A tryptophan on a loop near the start of the target chain is the landmark of this binding site. The target is a NUDIX hydrolase from Actinomycetes, and the site continues across strands bearing valine, leucine and isoleucine, with charged residues around them.

Target sequence: MTYTPSVWPVSVKAVALDARHRVLLLKNEREEWELPGGRLELGSTGAAPGDRTPEEAVGRELREETGWKITAGPLIDGGVWIYEPVPGRRVLIVTYGCTVHTPDQTPVLSHEHKQIGLFTADEVPDLTMPEGYKRSIAAWYRQQ

Starting minibinder, 63 residues: PDPMLKYITEEELASLTDEELELVLDIMNRMALLFDFNPAQPRDRKDMQAIIRAFKELHAAQQ

Structure prediction before any mutation:
Amino acid sequence: MTYTPSVWPVSVKAVALDARHRVLLLKNEREEWELPGGRLELGSTGAAPGDRTPEEAVGRELREETGWKITAGPLIDGGVWIYEPVPGRRVLIVTYGCTVHTPDQTPVLSHEHKQIGLFTADEVPDLTMPEGYKRSIAAWYRQQ
Amino acid sequence: PDPMLKYITEEELASLTDEELELVLDIMNRMALLFDFNPAQPRDRKDMQAIIRAFKELHAAQQ
């Protein structure tokens, strides 16, 4: 059966802070830092059948990617934006704040990413990372 | 006609191209299919407005 995806993939992301208020980031294959989370696709990967909300989907993804247990929410103001990693490929990013239930746990890198990092708010502006993620992270810190 | 259209104001509708509107409706219908998403609820309406705003900002940046 051939799946025909929509024109615009949607990814749900979370800003998760540890006990020392450092943000959890993953380094991708383009050598850029990104927020953890996953892509929503009907009938392929991403959202599991048991997820009832985007918040539940991103919670499951963080656990799979890093081992952290979170409850996602609320939606971050300014956290819905369009990311274009390469010309012609666009992704709608939907970003949630979250409560981290395991804030002292060392995160565990999955095989999907090159590196995991914990960064203070002051370190984030200098990271090699799209501005939409930086804006979303800053917005969550302001809401704390 | 798409049942999600009733949740888009005339002003919002006028600010979108036909392609952008189709994509907004597609995303809203995907969220309703995958999740308990209902634009009649204030929280979900706010999410819808954020999506529309993101497309308007992208379009403005291409000017």

The binder's second and third helices meet target Trp8 and the strands, while the loop between those helices reaches target Arg52 and its neighbors. All structures and outcomes here are computed predictions, plausible but never measured. Each variant is built on and compared with the best design so far, called the reference, and every substitution is in the binder.

## Variant 1: I27V+D36I

As long as I27V+D36I is included, the binder is expected to underperform the reference. In the starting design, binder Ile27 rests on target Val10 and Leu92, and binder Asp36 shares a backbone hydrogen bond with target Arg52. Valine shortens the first contact, and beta-branched isoleucine could distort the loop that makes the second. The variant has no reliable placement on the target, however, and neither substitution can be singled out.

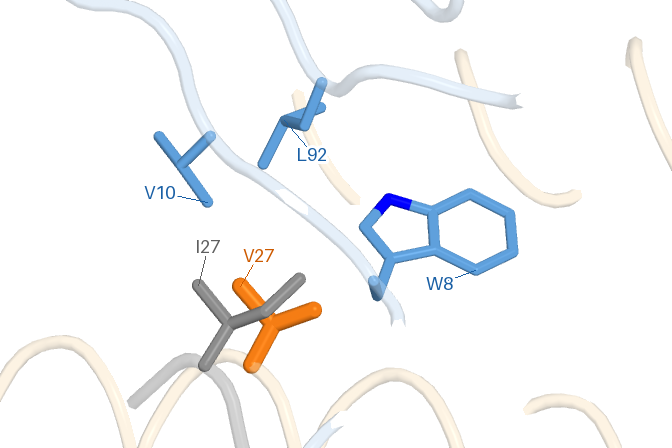
The I27V substitution, with the old side chain in gray, the new one in orange, and target Trp8, Val10 and Leu92 in blue. These views use one predicted model apiece and draw its polar contacts as dashes; the text counts only contacts that most of the models share.

## Variant 2: L33V+F35K

L33V+F35K likely disfavors complex formation. In the reference, binder Leu33 touches target Leu42, and binder Phe35 extends from the loop into a patch that includes target Leu40, Arg52, Thr53 and Pro54. Trading that ring for a charge is a plausible cost, but the new complex is too uncertain to read, and L33V may contribute.

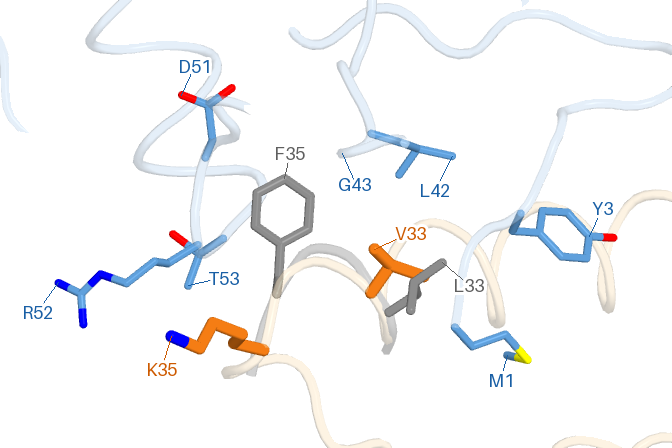
F35K and L33V, shown with target residues including Leu42, Asp51, Arg52 and Thr53.

## Variant 3: I27L

The I27L variant is predicted to be a worse binder than the reference. Leucine matches isoleucine in size but branches farther from the backbone, and no convincing bound arrangement emerges. This suggests that the fit against target Val10 and Leu92 depends on shape as well as hydrophobicity.

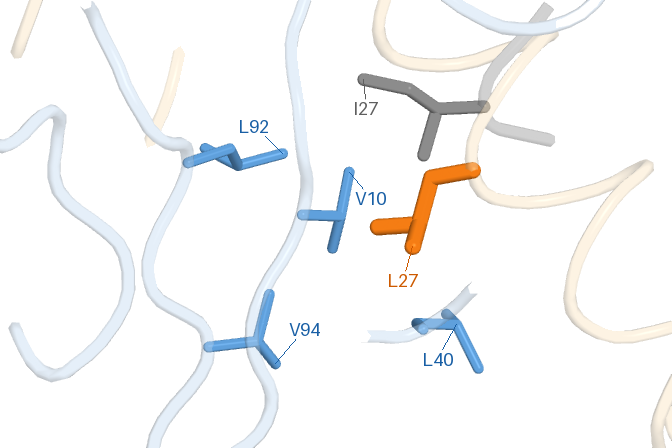
I27L beside target Val10, Leu40, Leu92 and Val94.

## Variant 4: R30K+F35Q

With R30K+F35Q, the binder may well bind the target less avidly. Binder Arg30, in helix 2, starts with hydrogen bonds to target Ser6 and the backbone of target Leu40. Lysine keeps its charge with a different geometry, while glutamine makes binder position 35 polar. The new contacts cannot be assigned with confidence, so either could be responsible. The starting design remains the reference.

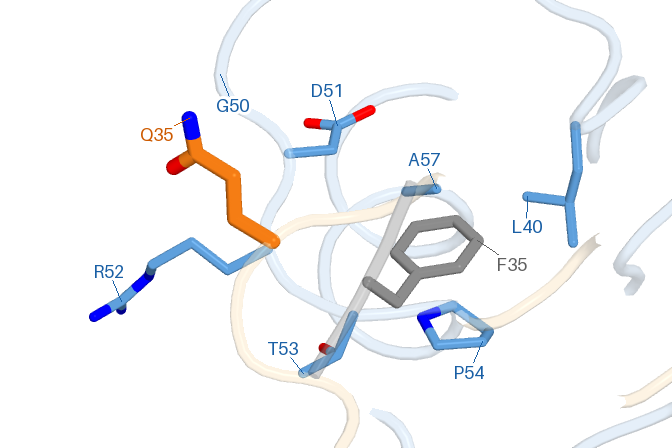
F35Q among target Leu40, Asp51, Arg52, Thr53, Pro54 and Ala57.

## Variant 5: R30T+L58Y

R30T+L58Y helps predicted binding, and this variant becomes the reference. Binder Thr30 gives up the arginine's hydrogen bonds and lies against target Leu42, which binder Leu33 releases. In helix 3, binder Leu58 contacts target Trp8 and Ile82; its replacement contacts target Ile82 and Arg90 and hydrogen-bonds to target Glu84. Tyrosine, a ring with a polar tip, seems suited to this border between nonpolar and charged surface, although the gain belongs to the pair.

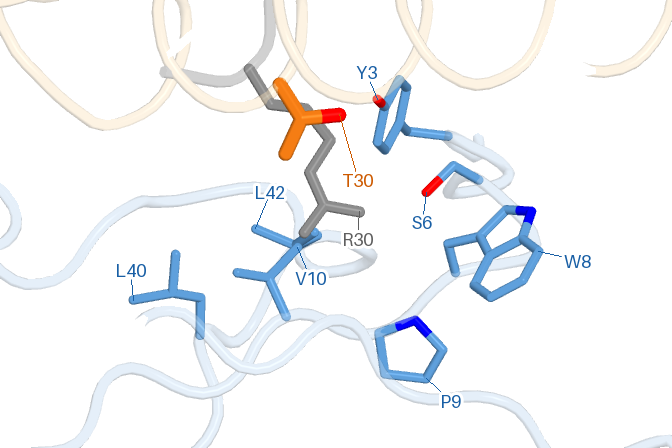
R30T with target residues including Ser6, Trp8, Leu40 and Leu42.

## Variant 6: D36W

As long as it carries D36W, the binder is predicted to fall short of the reference. Tryptophan leans on target Arg52, but the backbone hydrogen bond to that residue disappears. A bulky side chain may shift the binder loop enough to spoil the backbone pairing, so Asp36 stays.

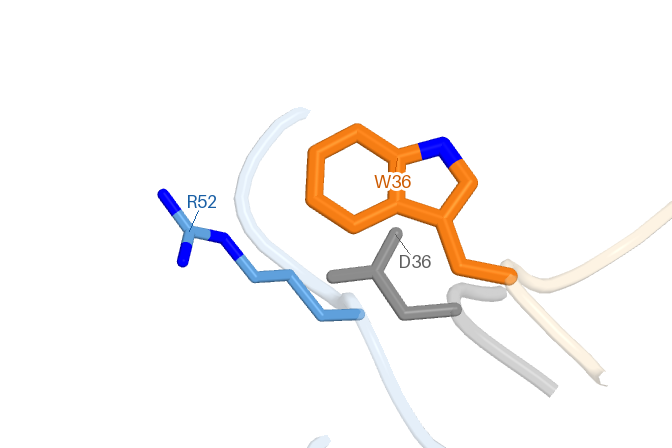
D36W next to target Arg52.

## Variant 7: F35W+F55Y

F35W+F55Y likely works against complex formation and is not carried forward. Binder Trp35 retains target Leu40, Thr53 and Pro54 but loses Asp51, Arg52 and Ala57. In helix 3, binder Tyr55 touches target Trp8 and Ile82 just as phenylalanine does. Binder Met31 also loses target Pro54, while binder Asp47 is relieved of a close approach to the like charge of target Glu55. An oversized ring at position 35 is a reasonable suspect, though it is not tested alone.

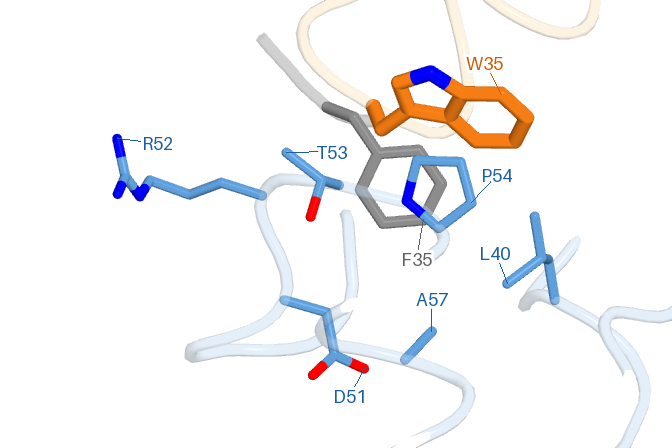
F35W among target Leu40, Asp51, Arg52, Thr53, Pro54 and Ala57.

## Variant 8: L23D

The L23D variant is predicted to be a far better binder than the reference and replaces it. At this helix 2 position, both leucine and aspartate rest against target Trp8, and binder Leu33 now regains target Leu42. These contacts hardly explain so large a gain. Attraction to nearby target Arg90 may contribute, since later models show it forming a salt bridge with binder Asp23.

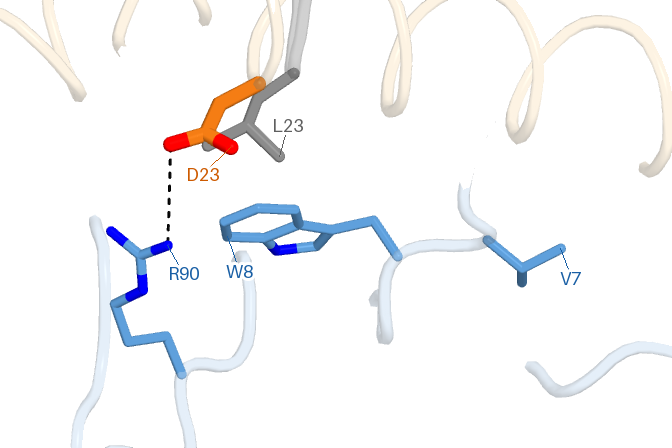
L23D with target Val7, Trp8 and Arg90.

## Variant 9: D47L

With D47L, the binder may well bind the target more avidly, and the substitution is kept. Binder Asp47, in helix 3, only grazes target Leu75 and Tyr96, whereas leucine settles against Leu75. Binder Met31 also gains target Val10, and binder Ala54 gains target Trp81. The benefit probably comes from offering a nonpolar partner to nonpolar surface and removing a negative charge near target Glu55.

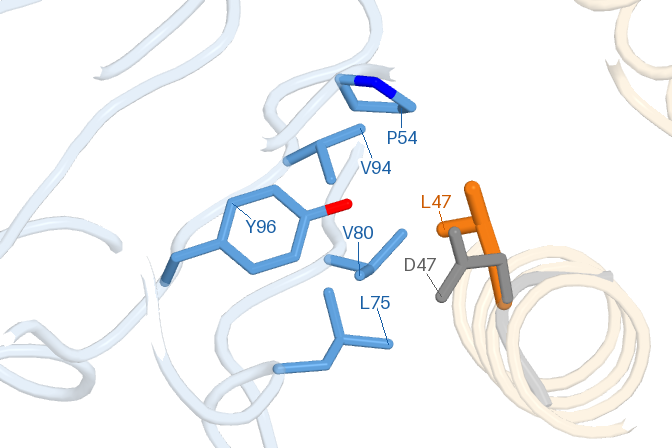
D47L near target Pro54, Leu75, Val80, Val94 and Tyr96.

## Variant 10: M31I

M31I neither helps nor hurts predicted binding. In helix 2, binder Met31 reaches target Val10, but isoleucine finds no lasting partner, and binder Asp36 loses its packing against target Arg52. Those contacts apparently contribute little here. The reference keeps methionine.

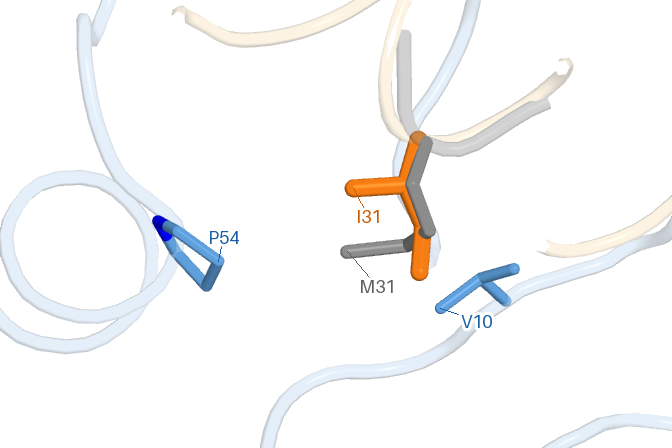
M31I with target Val10 and Pro54.

## Variant 11: M31F+L34K

As long as M31F+L34K is included, the binder is expected to track the reference closely. Binder Phe31 keeps target Val10 and adds Pro54, while binder Lys34 keeps target Leu42 but loses the leucine's contacts with Val10 and Leu40. Hydrogen bonds appear from binder Asp23 to target Trp8 and from binder Asp26 to target Ser6. Gains and losses may cancel, and the pair is not retained.

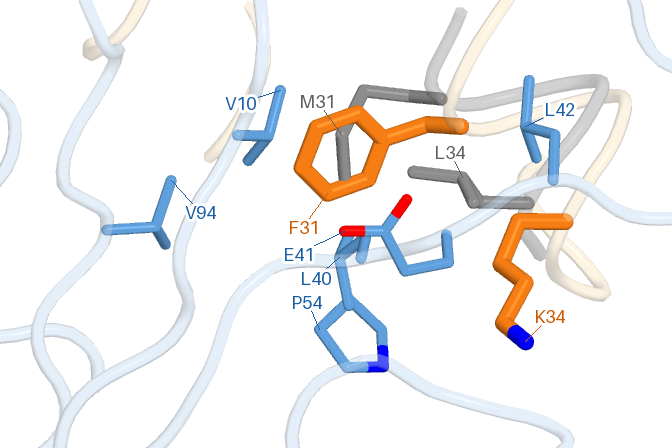
L34K and M31F with target residues including Val10, Leu40, Leu42 and Pro54.

## Variant 12: L33I

L33I likely leaves complex formation unaffected, so the reference stands. Isoleucine loses the leucine's contact with target Leu42 and merely brushes target Pro5, while binder Asp26 gains contact with target Ser6. Binder position 33 appears peripheral, perhaps because its neighbor Leu34 also covers target Leu42.

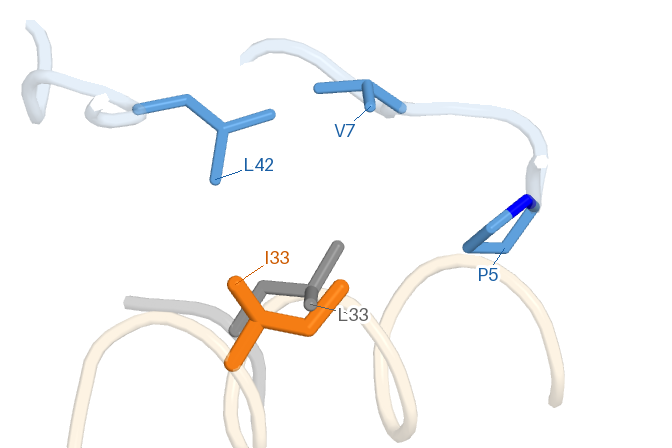
L33I near target Pro5, Val7 and Leu42.

## Variant 13: D26L

The D26L variant is modelled as about as good a binder as the reference, which is unchanged. Binder Asp26, in helix 2, scarcely reaches target Trp8, whereas leucine lies against both target Val7 and Trp8. Added nonpolar contact on this loop evidently need not improve the prediction.

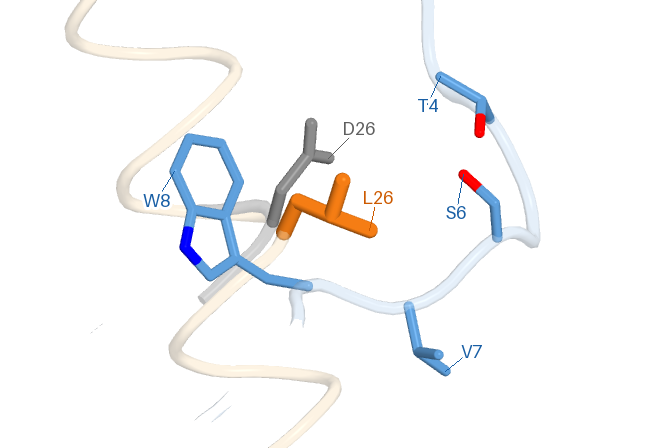
D26L beside target Thr4, Ser6, Val7 and Trp8.

## Variant 14: R43H+F55V

With R43H+F55V, the binder may well hold the target more tightly, and this variant becomes the reference. In helix 3, binder His43 hydrogen-bonds to target Glu55 in place of the arginine's salt bridge. Binder Val55 leaves target Trp8 and only skims Ile82, both contacts of the phenylalanine. Binder Ile51 loses target Leu92, but binder Glu57 gains a salt bridge with target Arg135. The helix may be settling differently, although the contacts neither fully explain the gain nor assign it to one substitution.

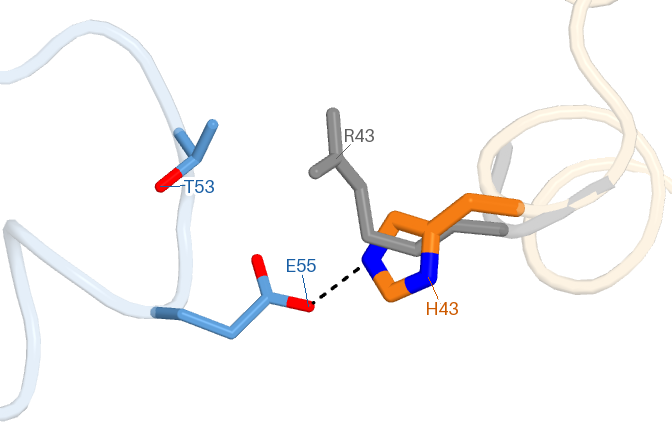
R43H with target Thr53 and Glu55.

## Variant 15: P1L+F35V

P1L+F35V makes no clear difference to computed binding and is not adopted. The binder's first residue has no stable target contact in either form. Binder Val35 loses target Ala57 but retains Leu40, Arg52, Thr53 and Pro54. In this background, a smaller hydrophobic side chain seems able to stand in for the ring.

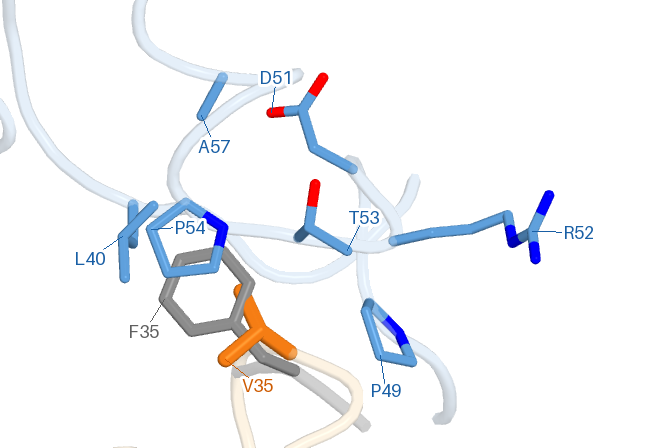
F35V among target residues including Leu40, Arg52, Thr53, Pro54 and Ala57.

## Variant 16: D23E+A60E

As long as it carries D23E+A60E, the binder is predicted to stay level with the reference, which remains in place. Like aspartate, binder Glu23 rests on target Trp8 and forms a salt bridge with target Arg90, suggesting that charge matters more than length. Binder position 60, in helix 3, has no steady partner before or after. New contacts from binder Glu22 to target Tyr3 and from binder Asp26 to target Pro5 bring no evident benefit.

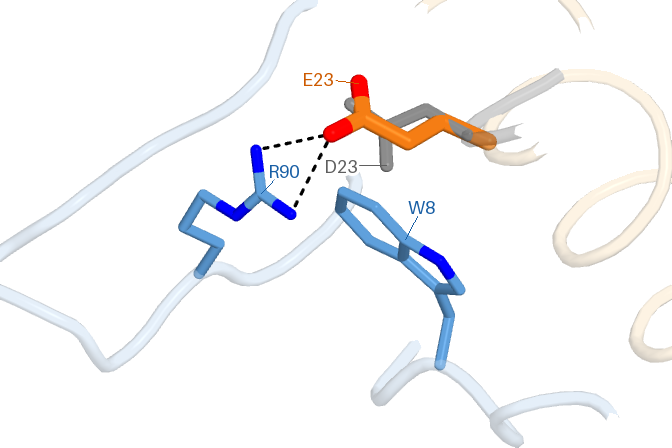
D23E with target Trp8 and Arg90.

## Variant 17: D26G

D26G likely leaves complex formation as it is, and the reference keeps aspartate. Both residues make only glancing contact with target Ser6 and Trp8. Together with D26L, this suggests that the side chain at binder position 26 matters little.

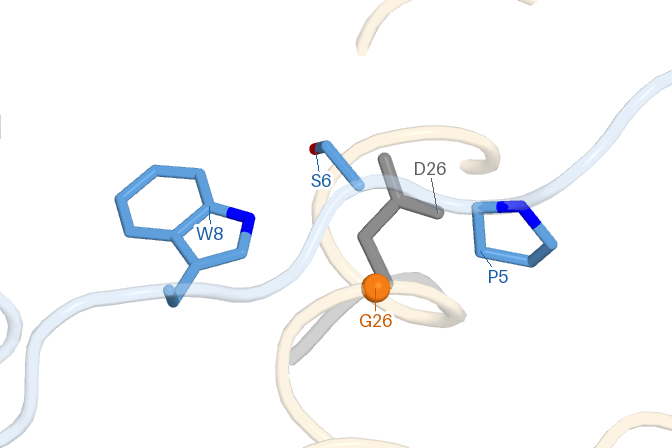
D26G near target Pro5, Ser6 and Trp8.

## The overall best design

Variant 14 is the best design, with predicted binding far better than that of the start. It carries L23D+R30T+R43H+D47L+F55V+L58Y, and its interface is modelled with confidence.

Final sequence: PDPMLKYITEEELASLTDEELEDVLDIMNTMALLFDFNPAQPHDRKLMQAIIRAVKEYHAAQQ

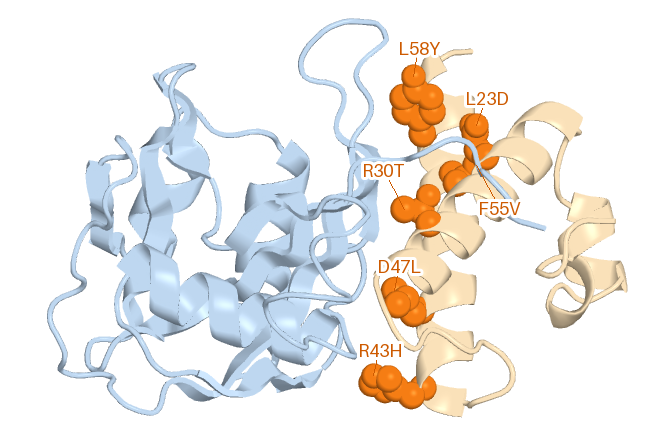
The whole final complex, with the target in pale blue, the binder in pale orange, and side chains that differ from the start as orange spheres.

## What this target wants

The predictions favor a hydrophobic center. Binder Ile27 sits on target Trp8 and Leu92, binder Leu34 on target Val10, Leu40 and Leu42, and binder Leu47 on target Leu75, while the binder's small Ala50 and Ala54 lie against target Val80. Binder position 35 suits phenylalanine or valine near target Pro54, with binder Asp36 pairing its backbone with that of target Arg52.

Around this center, they favor matched polar groups, above all an acidic residue at binder position 23, near target Trp8 and Arg90. In the final model, binder Thr30 hydrogen-bonds to the backbone of target Trp8, binder Tyr58 to target Glu84, and binder His43 to target Glu55, though each arrives in a paired substitution. Binder Glu57 complements target Arg135. Binder positions 26, 31 and 33 appear more forgiving.

The predictions argue against leucine at binder positions 23 and 27, tryptophan at 36 and aspartate at 47. Less certainly, because they are seen only in pairs, they also disfavor valine at 27, isoleucine at 36, and lysine, glutamine or tryptophan at 35.